Mutational analysis of a nanobody against a copper-binding protein

The target is a copper-binding protein from Alcaligenaceae: MKKALLGLLLAAGSTVAFGQAVGSGKGEVRRIDTAKSTIAIKHGEIADLGLPAVTLVYDIPANLLSGIKPGDKVSFTAKHENKKYIITEIKK

The starting nanobody, numbered sequentially along its chain, is: DVQLVESGGGLVQPGGSLRLSCAASGRTSSIKEMGWFRQAPGKEREFIGAIDLSDGEIYYALSEYGRFTISRDNSKNTLYLQMNSLRPEDTAVYYCAASRTEGDFGPIAYDYWGQGTLVTVSS

Folding the sequences together gives this model.
């Protein structure tokens, strides 16, 4: 049983580390390039990353591509670091 | 066959803008995708972005998102690249490319290439 005592504040789901931004979104996988470890996702606005509704090519660790194919609807988390957007979590 | 001709390159100051054009002619009905690449001295050709001609969906490379915009004139076989907030590292030959298939955004997937137009960003 969850209780909210002493006015504890619920933090938003997004975490911003020093020197980078993190955001989550939902979208449809459009294309995958396993050789370059990239994935194109058509998604709506991701305000925490300053992204409008757009189809972008994201960098993604190869181990996160397993079982994902074009046409899949996904939820994902990405970070913006060193002028790149890198997926850190993705699931169908 | 298909011919692609780029234009609009030139010398520009840092922070400036250029609009590149790519005119496609010939048997253009076979083209499924058009895109922009660039090649700086000593580097491999780098994908900038592409448009899928079947549904108009535009794909961007993340490293250039926000500064470069792709558009197309629906009444013409012309692809545009609007480049804003240019930096010295954007100095390169810019290429238009076209494919008869959906590509993987690598240069090998593209069947037709323009001659390129040089963009120099220097103070």
């Amino acid at each position: 049983m969850k209780k909210a005592l002493l006015g504890l504040l619920l933090a938003a789901g997004s975490t911003v580390a020093f020197g980078q931004a993190v955001g989550s979104g939902k979208g449809e996988v459009r294309r995958i390039d396993t050789a370059k470890s990239t994935i194109a996702i058509k998604h709506g606005e991701i305000a925490d990353l300053g992204l409008p509704a757009v189809t972008l090519v994201y960098d993604i660790p190869a181990n996160l591509l397993s079982g994902i194919k074009p046409g899949d609807k996904v939820s994902f988390t990405a970070k913006h670091e060193n002028k790149k957007y890198i997926i850190t979590e993705i699931k169908k | 066959d298909v011919q692609l001709v780029e234009s609009g390159g030139g010398l520009v100051q840092p922070g400036g803008s250029l609009r590149l054009s790519c005119a496609a002619s010939g048997r253009t009905s076979s083209i499924k995708e058009m895109g922009w690449f660039r090649q700086a001295p000593g580097k491999e050709r780098e994908f900038i972005g592409a448009i899928d001609l079947s549904d108009g969906e535009i794909y961007y490379a993340l490293s250039e998102y926000g500064r470069f915009t792709i558009s197309r004139d629906n009444s013409k076989n012309t692809l545009y690249l609007q480049m804003n907030s240019l930096r010295p590292e954007d100095t390169a030959v810019y290429y238009c490319a076209a494919s008869r298939t959906e590509g993987d955004f690598g240069p090998i997937a593209y069947d037709y290439w323009g001659q390129g137009t040089l963009v120099t960003v220097s103070s």

All structures and binding outcomes here are computed predictions, with no experimental measurements behind them.

Step 1. If the binder is given p.Glu57Phe in CDR2, it is predicted to bind much less strongly. Glu57 lies against target Arg30 and Thr55, forming a salt bridge with the first and a hydrogen bond with the second. Phenylalanine can form neither bond, and its rigid ring may fit poorly, although the variant yields no reliable model to inspect. The starting design remains the parent sequence.

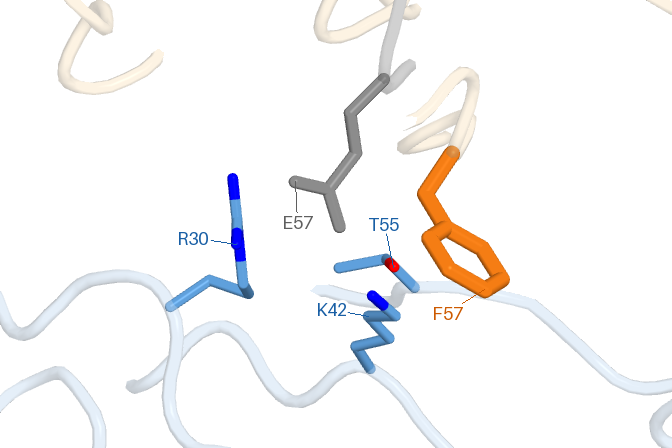
The p.Glu57Phe site, with the old side chain in gray, the new one in orange, and target Arg30, Lys42 and Thr55 in blue. These views use one predicted model apiece and draw its polar contacts as dashes; some don't hold up in repeat predictions, and the text doesn't count them.

Step 2. Put simply, p.Tyr59Trp in CDR2 is expected to make the binder stick far less tightly. Tyr59 rests against target Arg30, Arg31, Ala40 and Thr55, whereas the tryptophan variant cannot be placed with confidence. A site that surrounds tyrosine this closely may not accept a differently shaped ring. The mutation is dropped.

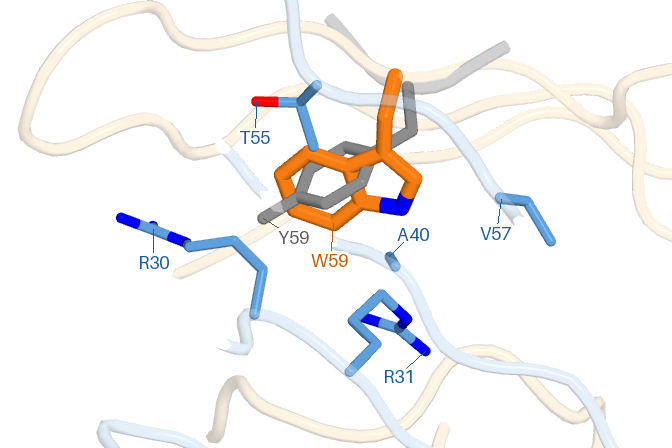
The mutation p.Tyr59Trp among target Arg30, Arg31, Ala40, Thr55 and Val57.

Step 3. Carrying p.Glu33Asp in CDR1 and p.Glu57Leu in CDR2, the binder is improved in predicted binding relative to the parent sequence. The shorter acid at binder position 33 keeps the salt bridge to target Arg31. Leu57 gives up glutamate's polar bonds but packs against target Lys42 as well as Arg30 and Thr55, plausibly because the long stems of arginine and lysine offer nonpolar surface. Binder Lys32 also comes near the like-charged target Arg31. Neither mutation can be credited alone, and both enter the parent sequence.

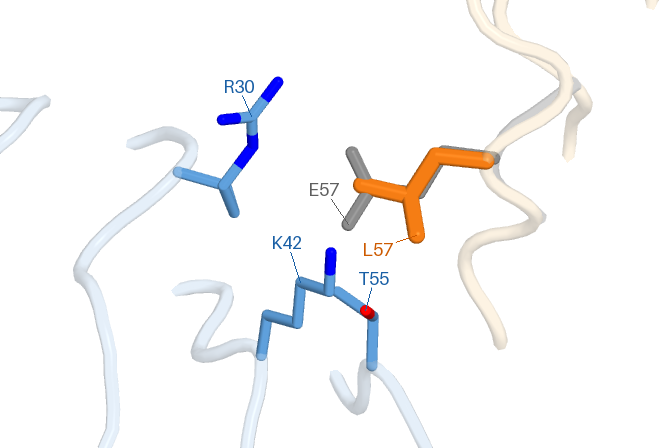
The mutation p.Glu57Leu beside target Arg30, Lys42 and Thr55.

Step 4. If p.Glu102Arg is introduced in CDR3, the binder is predicted to bind more strongly. Glu102 touches target Arg31 and forms a salt bridge with it, while Arg102 puts a positive charge near target Arg30 and Arg31, which would ordinarily be unfavorable. Binder Lys32 is no longer close to target Arg31, but the contacts do not really explain the gain. The mutation is carried forward.

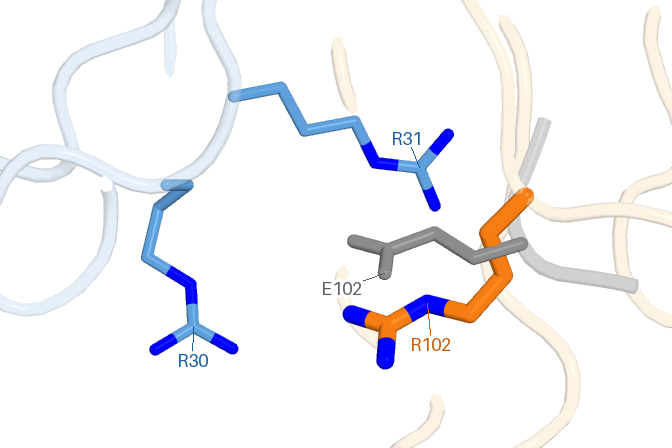
The mutation p.Glu102Arg near target Arg30 and Arg31.

Step 5. Together, p.Asp33Glu in CDR1 and p.Gly103Ser in CDR3 are expected to make the binder stick less tightly. Both contacts with target Arg31 survive, the salt bridge from position 33 and the backbone hydrogen bond from position 103, so they do not account for the loss. The shorter acid or glycine's backbone freedom may matter, but the pair cannot separate these possibilities. Neither mutation is kept.

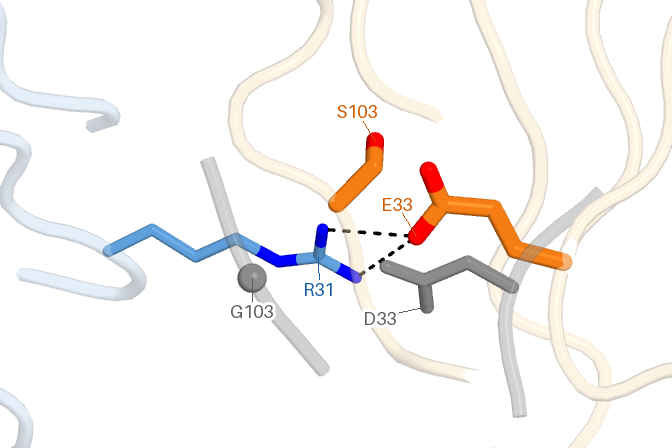
The mutations p.Asp33Glu and p.Gly103Ser around target Arg31.

Step 6. Carrying p.Asp52Pro and p.Leu57Tyr in CDR2, the binder is greatly impaired in predicted binding. In the parent sequence, Asp52 pairs with target Arg31, and Leu57 lies against target Arg30, Lys42 and Thr55. The variant has no dependable bound structure. Proline removes a charge and constrains the backbone, while tyrosine adds bulk, and either could be responsible. Both are discarded.

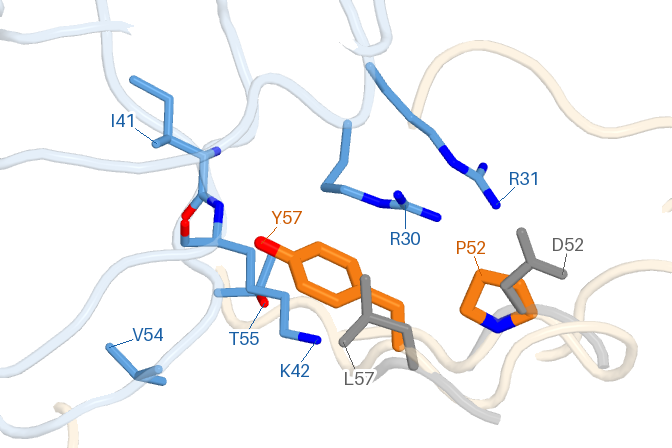
The mutations p.Asp52Pro and p.Leu57Tyr, laid onto the earlier design's pose, near target Arg30, Arg31, Lys42 and Thr55.

Step 7. If the binder receives p.Arg102His in CDR3, it is predicted to bind about as strongly as before. Histidine replaces arginine's like-charge approach to target Arg30 and Arg31 with a hydrogen bond to Arg31. Elsewhere, binder Arg87 comes close to the similarly positive target Lys83. These effects may offset each other, or position 102 may simply tolerate both residues. The parent sequence retains arginine.

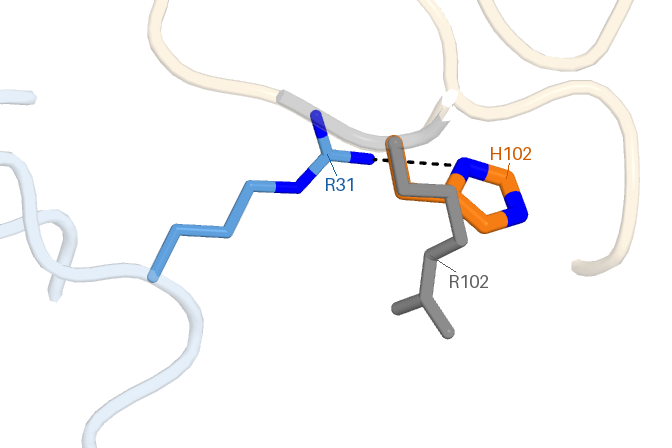
The mutation p.Arg102His next to target Arg31.

Step 8. In short, p.Phe105Trp in CDR3 is expected to make the binder hold the target far less tightly. Phe105 sits against target Arg31 and Val57, a suitable setting for a flat, nonpolar ring. With tryptophan, no convincing complex emerges, which suggests that ring size matters as well as aromatic character. Phenylalanine stays.

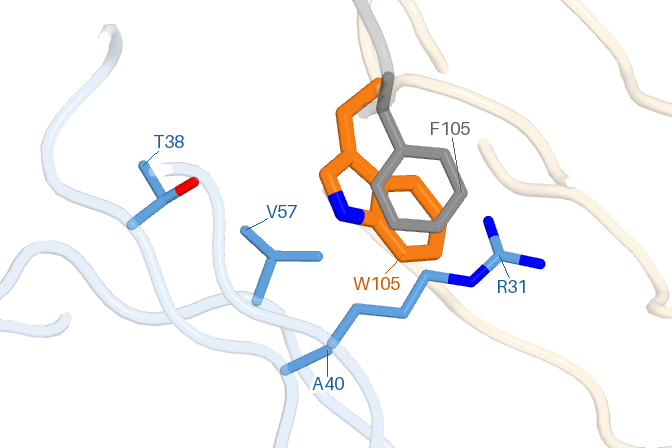
The mutation p.Phe105Trp among target Arg31, Thr38, Ala40 and Val57.

Step 9. Carrying p.Leu57Ile in CDR2, the binder is impaired in computed binding relative to the parent sequence. Isoleucine still meets target Arg30 and Thr55 but loses leucine's contact with Lys42, and binder Tyr59 loses a hydrogen bond to target Arg31. Because the two residues are isomers, shape is the likely cause: isoleucine branches closer to the backbone and fills the space differently. Leucine is retained.

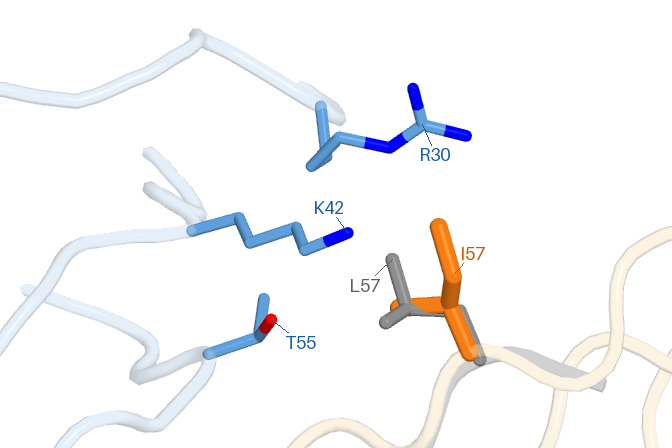
The mutation p.Leu57Ile beside target Arg30, Lys42 and Thr55.

Step 10. If p.Asp104Thr is made in CDR3, the binder is predicted to bind more strongly. Asp104 presses against target Asp33, bringing two negative charges together. Threonine preserves the contact with a small, neutral side chain, so relief of repulsion probably contributes to the gain. The mutation joins the parent sequence.

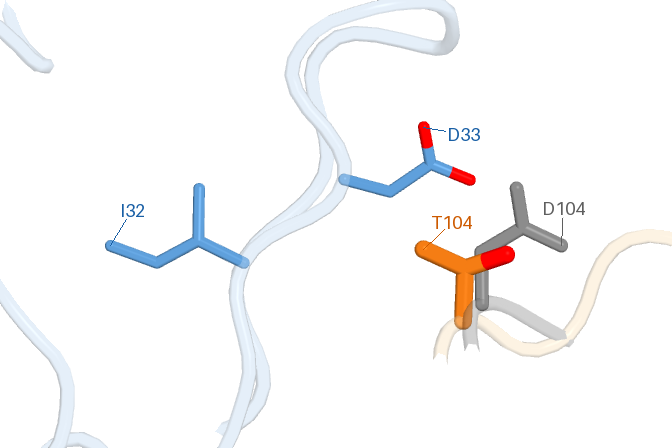
The mutation p.Asp104Thr next to target Ile32 and Asp33.

Step 11. The CDR2 pair p.Leu57His and p.Tyr59Asp is expected to make the binder stick far less tightly. Between them, Leu57 and Tyr59 cover target Arg30, Arg31, Ala40, Lys42 and Thr55, but the variant's position on the target is uncertain. Aspartate might seem a good partner for the arginines, yet these more polar replacements probably sacrifice packing. Their separate effects are unknown, and neither is kept.

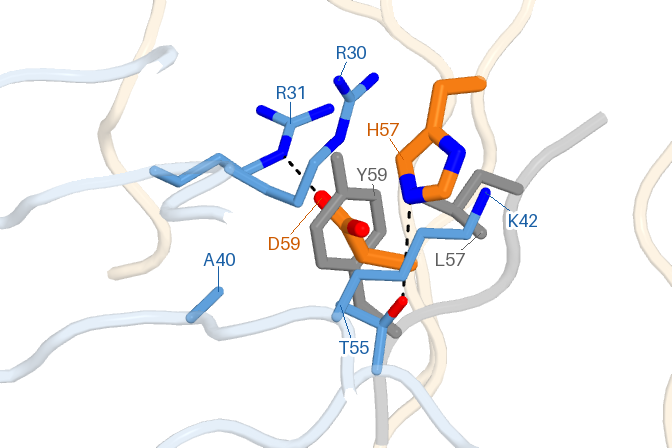
The mutations p.Leu57His and p.Tyr59Asp with target Arg30, Arg31, Ala40, Lys42 and Thr55.

Step 12. Carrying p.Phe105Glu in CDR3, the binder is severely impaired in predicted binding. The ring that lies against target Arg31 and Val57 is removed, and no trustworthy complex results. Glutamate could in principle pair with the arginine, but it would be a poor neighbor for valine. With step 8, this suggests a need for both nonpolar surface and a particular size. The parent sequence stands.

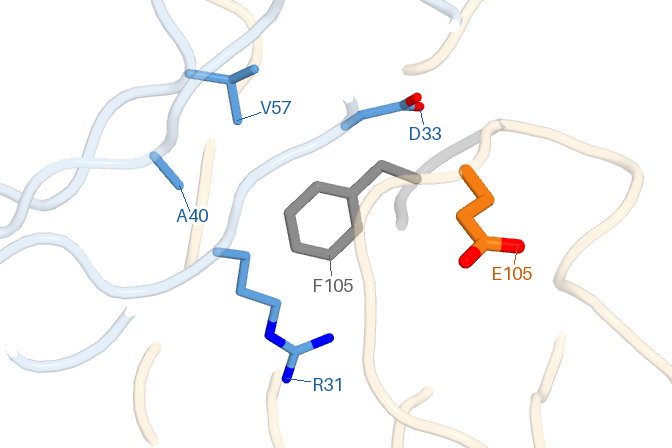
The mutation p.Phe105Glu, laid onto the earlier design's pose, with target Arg31, Asp33, Ala40 and Val57.

Step 13. If the binder takes both p.Asp33Glu in CDR1 and p.Phe105Trp in CDR3, it is predicted to bind much less strongly. Glu33 maintains the salt bridge to target Arg31. Trp105 keeps the contacts with target Arg31 and Val57 and adds Ala40, but binder Leu57 loses touch with target Lys42. Step 8 makes tryptophan the likelier cause, perhaps because its bulk shifts the interface, though glutamate may contribute. Both are dropped.

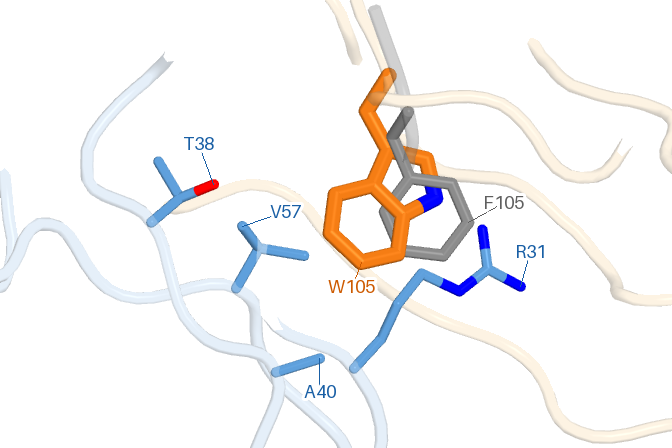
The mutation p.Phe105Trp with target Arg31, Thr38, Ala40 and Val57.

Step 14. Combining p.Asp52Arg and p.Ile58Thr in CDR2 is expected to loosen the binder's hold greatly. Asp52 forms a salt bridge with target Arg31, whereas Ile58 only grazes target Thr55. The variant cannot be modelled reliably on the target. Charge reversal is the more drastic chemical change, but this step alone cannot assign the loss. Neither mutation is adopted.

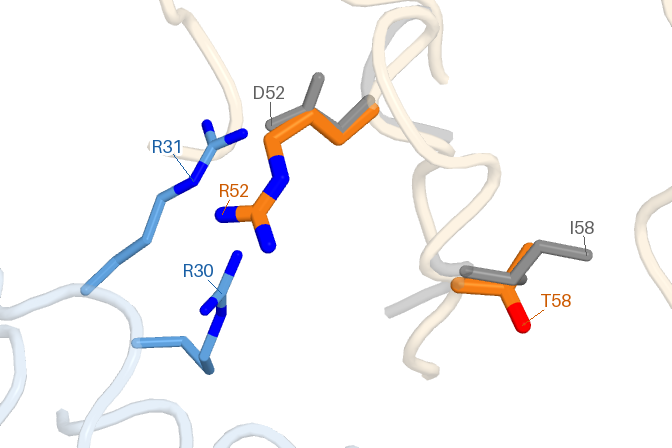
The mutations p.Asp52Arg and p.Ile58Thr, laid onto the earlier design's pose, near target Arg30 and Arg31.

Step 15. Carrying p.Tyr59Arg in CDR2, the binder falls far below the parent sequence in predicted binding. Tyrosine's contacts with target Arg30, Arg31, Ala40 and Thr55 give way to an uncertain arrangement. A flexible arginine probably cannot reproduce the ring's fit, and it would add positive charge beside two target arginines. Tyrosine stays.

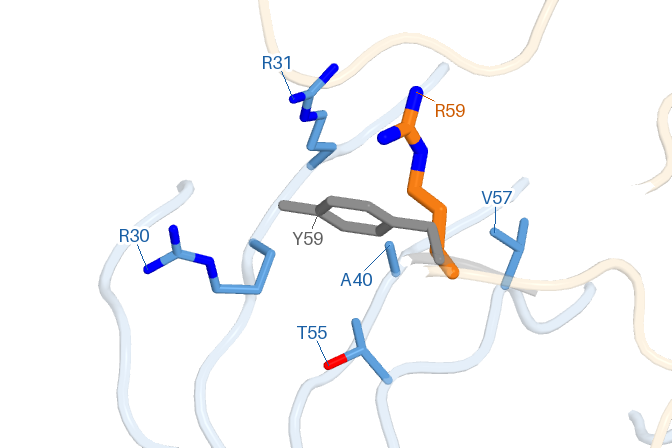
The mutation p.Tyr59Arg, laid onto the earlier design's pose, among target Arg30, Arg31, Ala40, Thr55 and Val57.

Step 16. If p.Asp52Arg is made alone in CDR2, the binder is predicted to bind much less strongly. The acid that pairs with target Arg31 is lost, and again no bound arrangement is well supported. This mutation therefore suffices for a large loss without the change at position 58, probably by turning attraction into repulsion. Aspartate is retained.

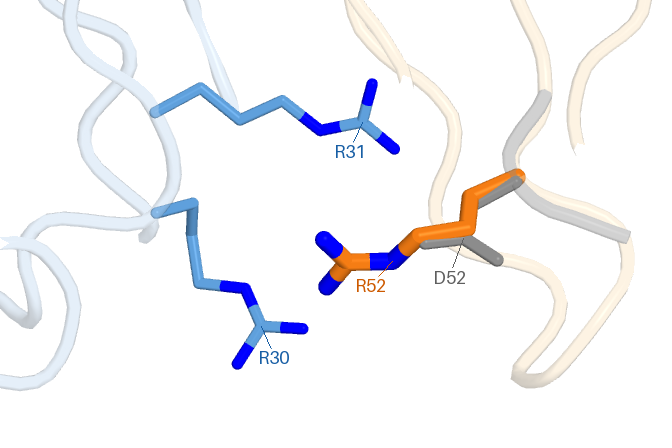
The mutation p.Asp52Arg, laid onto the earlier design's pose, beside target Arg30 and Arg31.

Step 17. Put simply, p.Tyr59Ser in CDR2 is expected to make the binder stick far less tightly. Serine keeps a hydroxyl group but lacks the ring that spans target Arg30, Arg31, Ala40 and Thr55, and the variant finds no clear placement. Larger, smaller and charged replacements all fare badly here, pointing to a close match with tyrosine's shape. The parent sequence is unchanged.

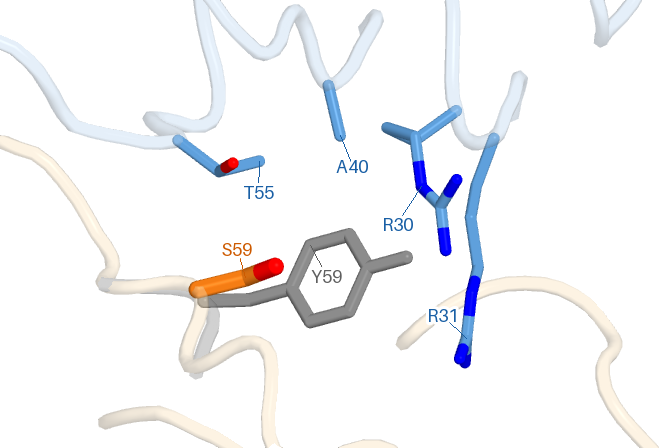
The mutation p.Tyr59Ser among target Arg30, Arg31, Ala40 and Thr55.

Step 18. Carrying p.Thr104His in CDR3, the binder is greatly impaired in predicted binding. Like threonine, histidine touches target Asp33, and it even adds a hydrogen bond to that residue, so the contacts do not explain the loss. The larger ring may be harder for the loop to accommodate. Threonine is kept.

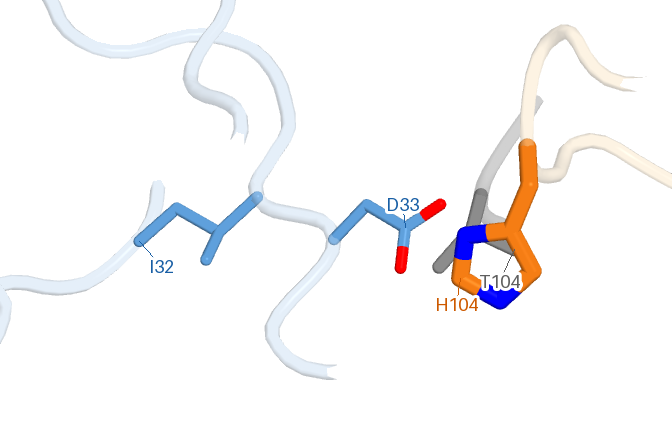
The mutation p.Thr104His next to target Ile32 and Asp33.

The best design overall carries p.Glu33Asp, p.Glu57Leu, p.Glu102Arg and p.Asp104Thr. It is predicted to bind far more strongly than the starting nanobody, and its interface is modelled with confidence.

Its sequence is: DVQLVESGGGLVQPGGSLRLSCAASGRTSSIKDMGWFRQAPGKEREFIGAIDLSDGLIYYALSEYGRFTISRDNSKNTLYLQMNSLRPEDTAVYYCAASRTRGTFGPIAYDYWGQGTLVTVSS

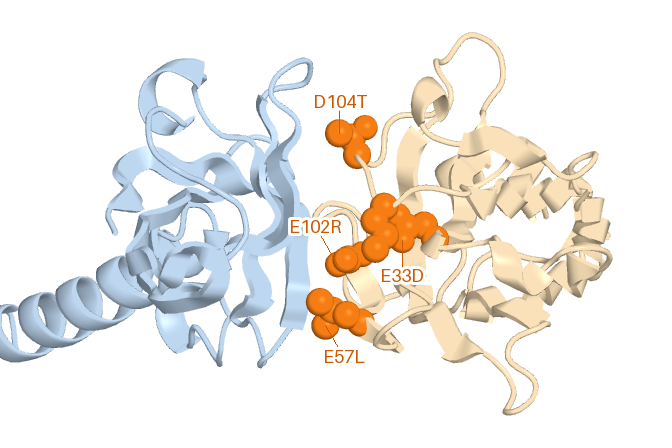
The whole final complex, with the target in pale blue, the binder in pale orange, and side chains that differ from the start as orange spheres.

For this target, the predictions favor a binder that meets target Arg30 and Arg31 with both acids and closely fitted packing. Binder Asp33 and Asp52 pair with target Arg31, which also forms a hydrogen bond with the backbone of binder Gly103, while binder Asp55 pairs with target Arg30. The preferred packing residues on the binder are leucine at 57, tyrosine at 59 and phenylalanine at 105. At binder position 104, small, neutral threonine suits target Asp33. At 102, arginine is favored over glutamate and histidine does about as well, a preference that simple charge pairing would miss.

The binder's framework completes the modelled interface. Tyr60 rests on target Val54 and makes backbone hydrogen bonds with the strand residues Thr55 and Val57. Binder Leu62 meets target Leu56, Tyr58 and Tyr85, and binder Tyr65 covers target Leu51, Pro52, Val54 and Leu56. Nonpolar or aromatic side chains appear to suit these positions, although no step tests alternatives there or at binder Asp55.

The predictions argue against reversing the binder's charge at 52, replacing Tyr59, or using phenylalanine or isoleucine at 57, aspartate or histidine at 104, and tryptophan or glutamate at 105. On this surface, they favor side chains of matching size and shape over bulkier ones that merely add a contact.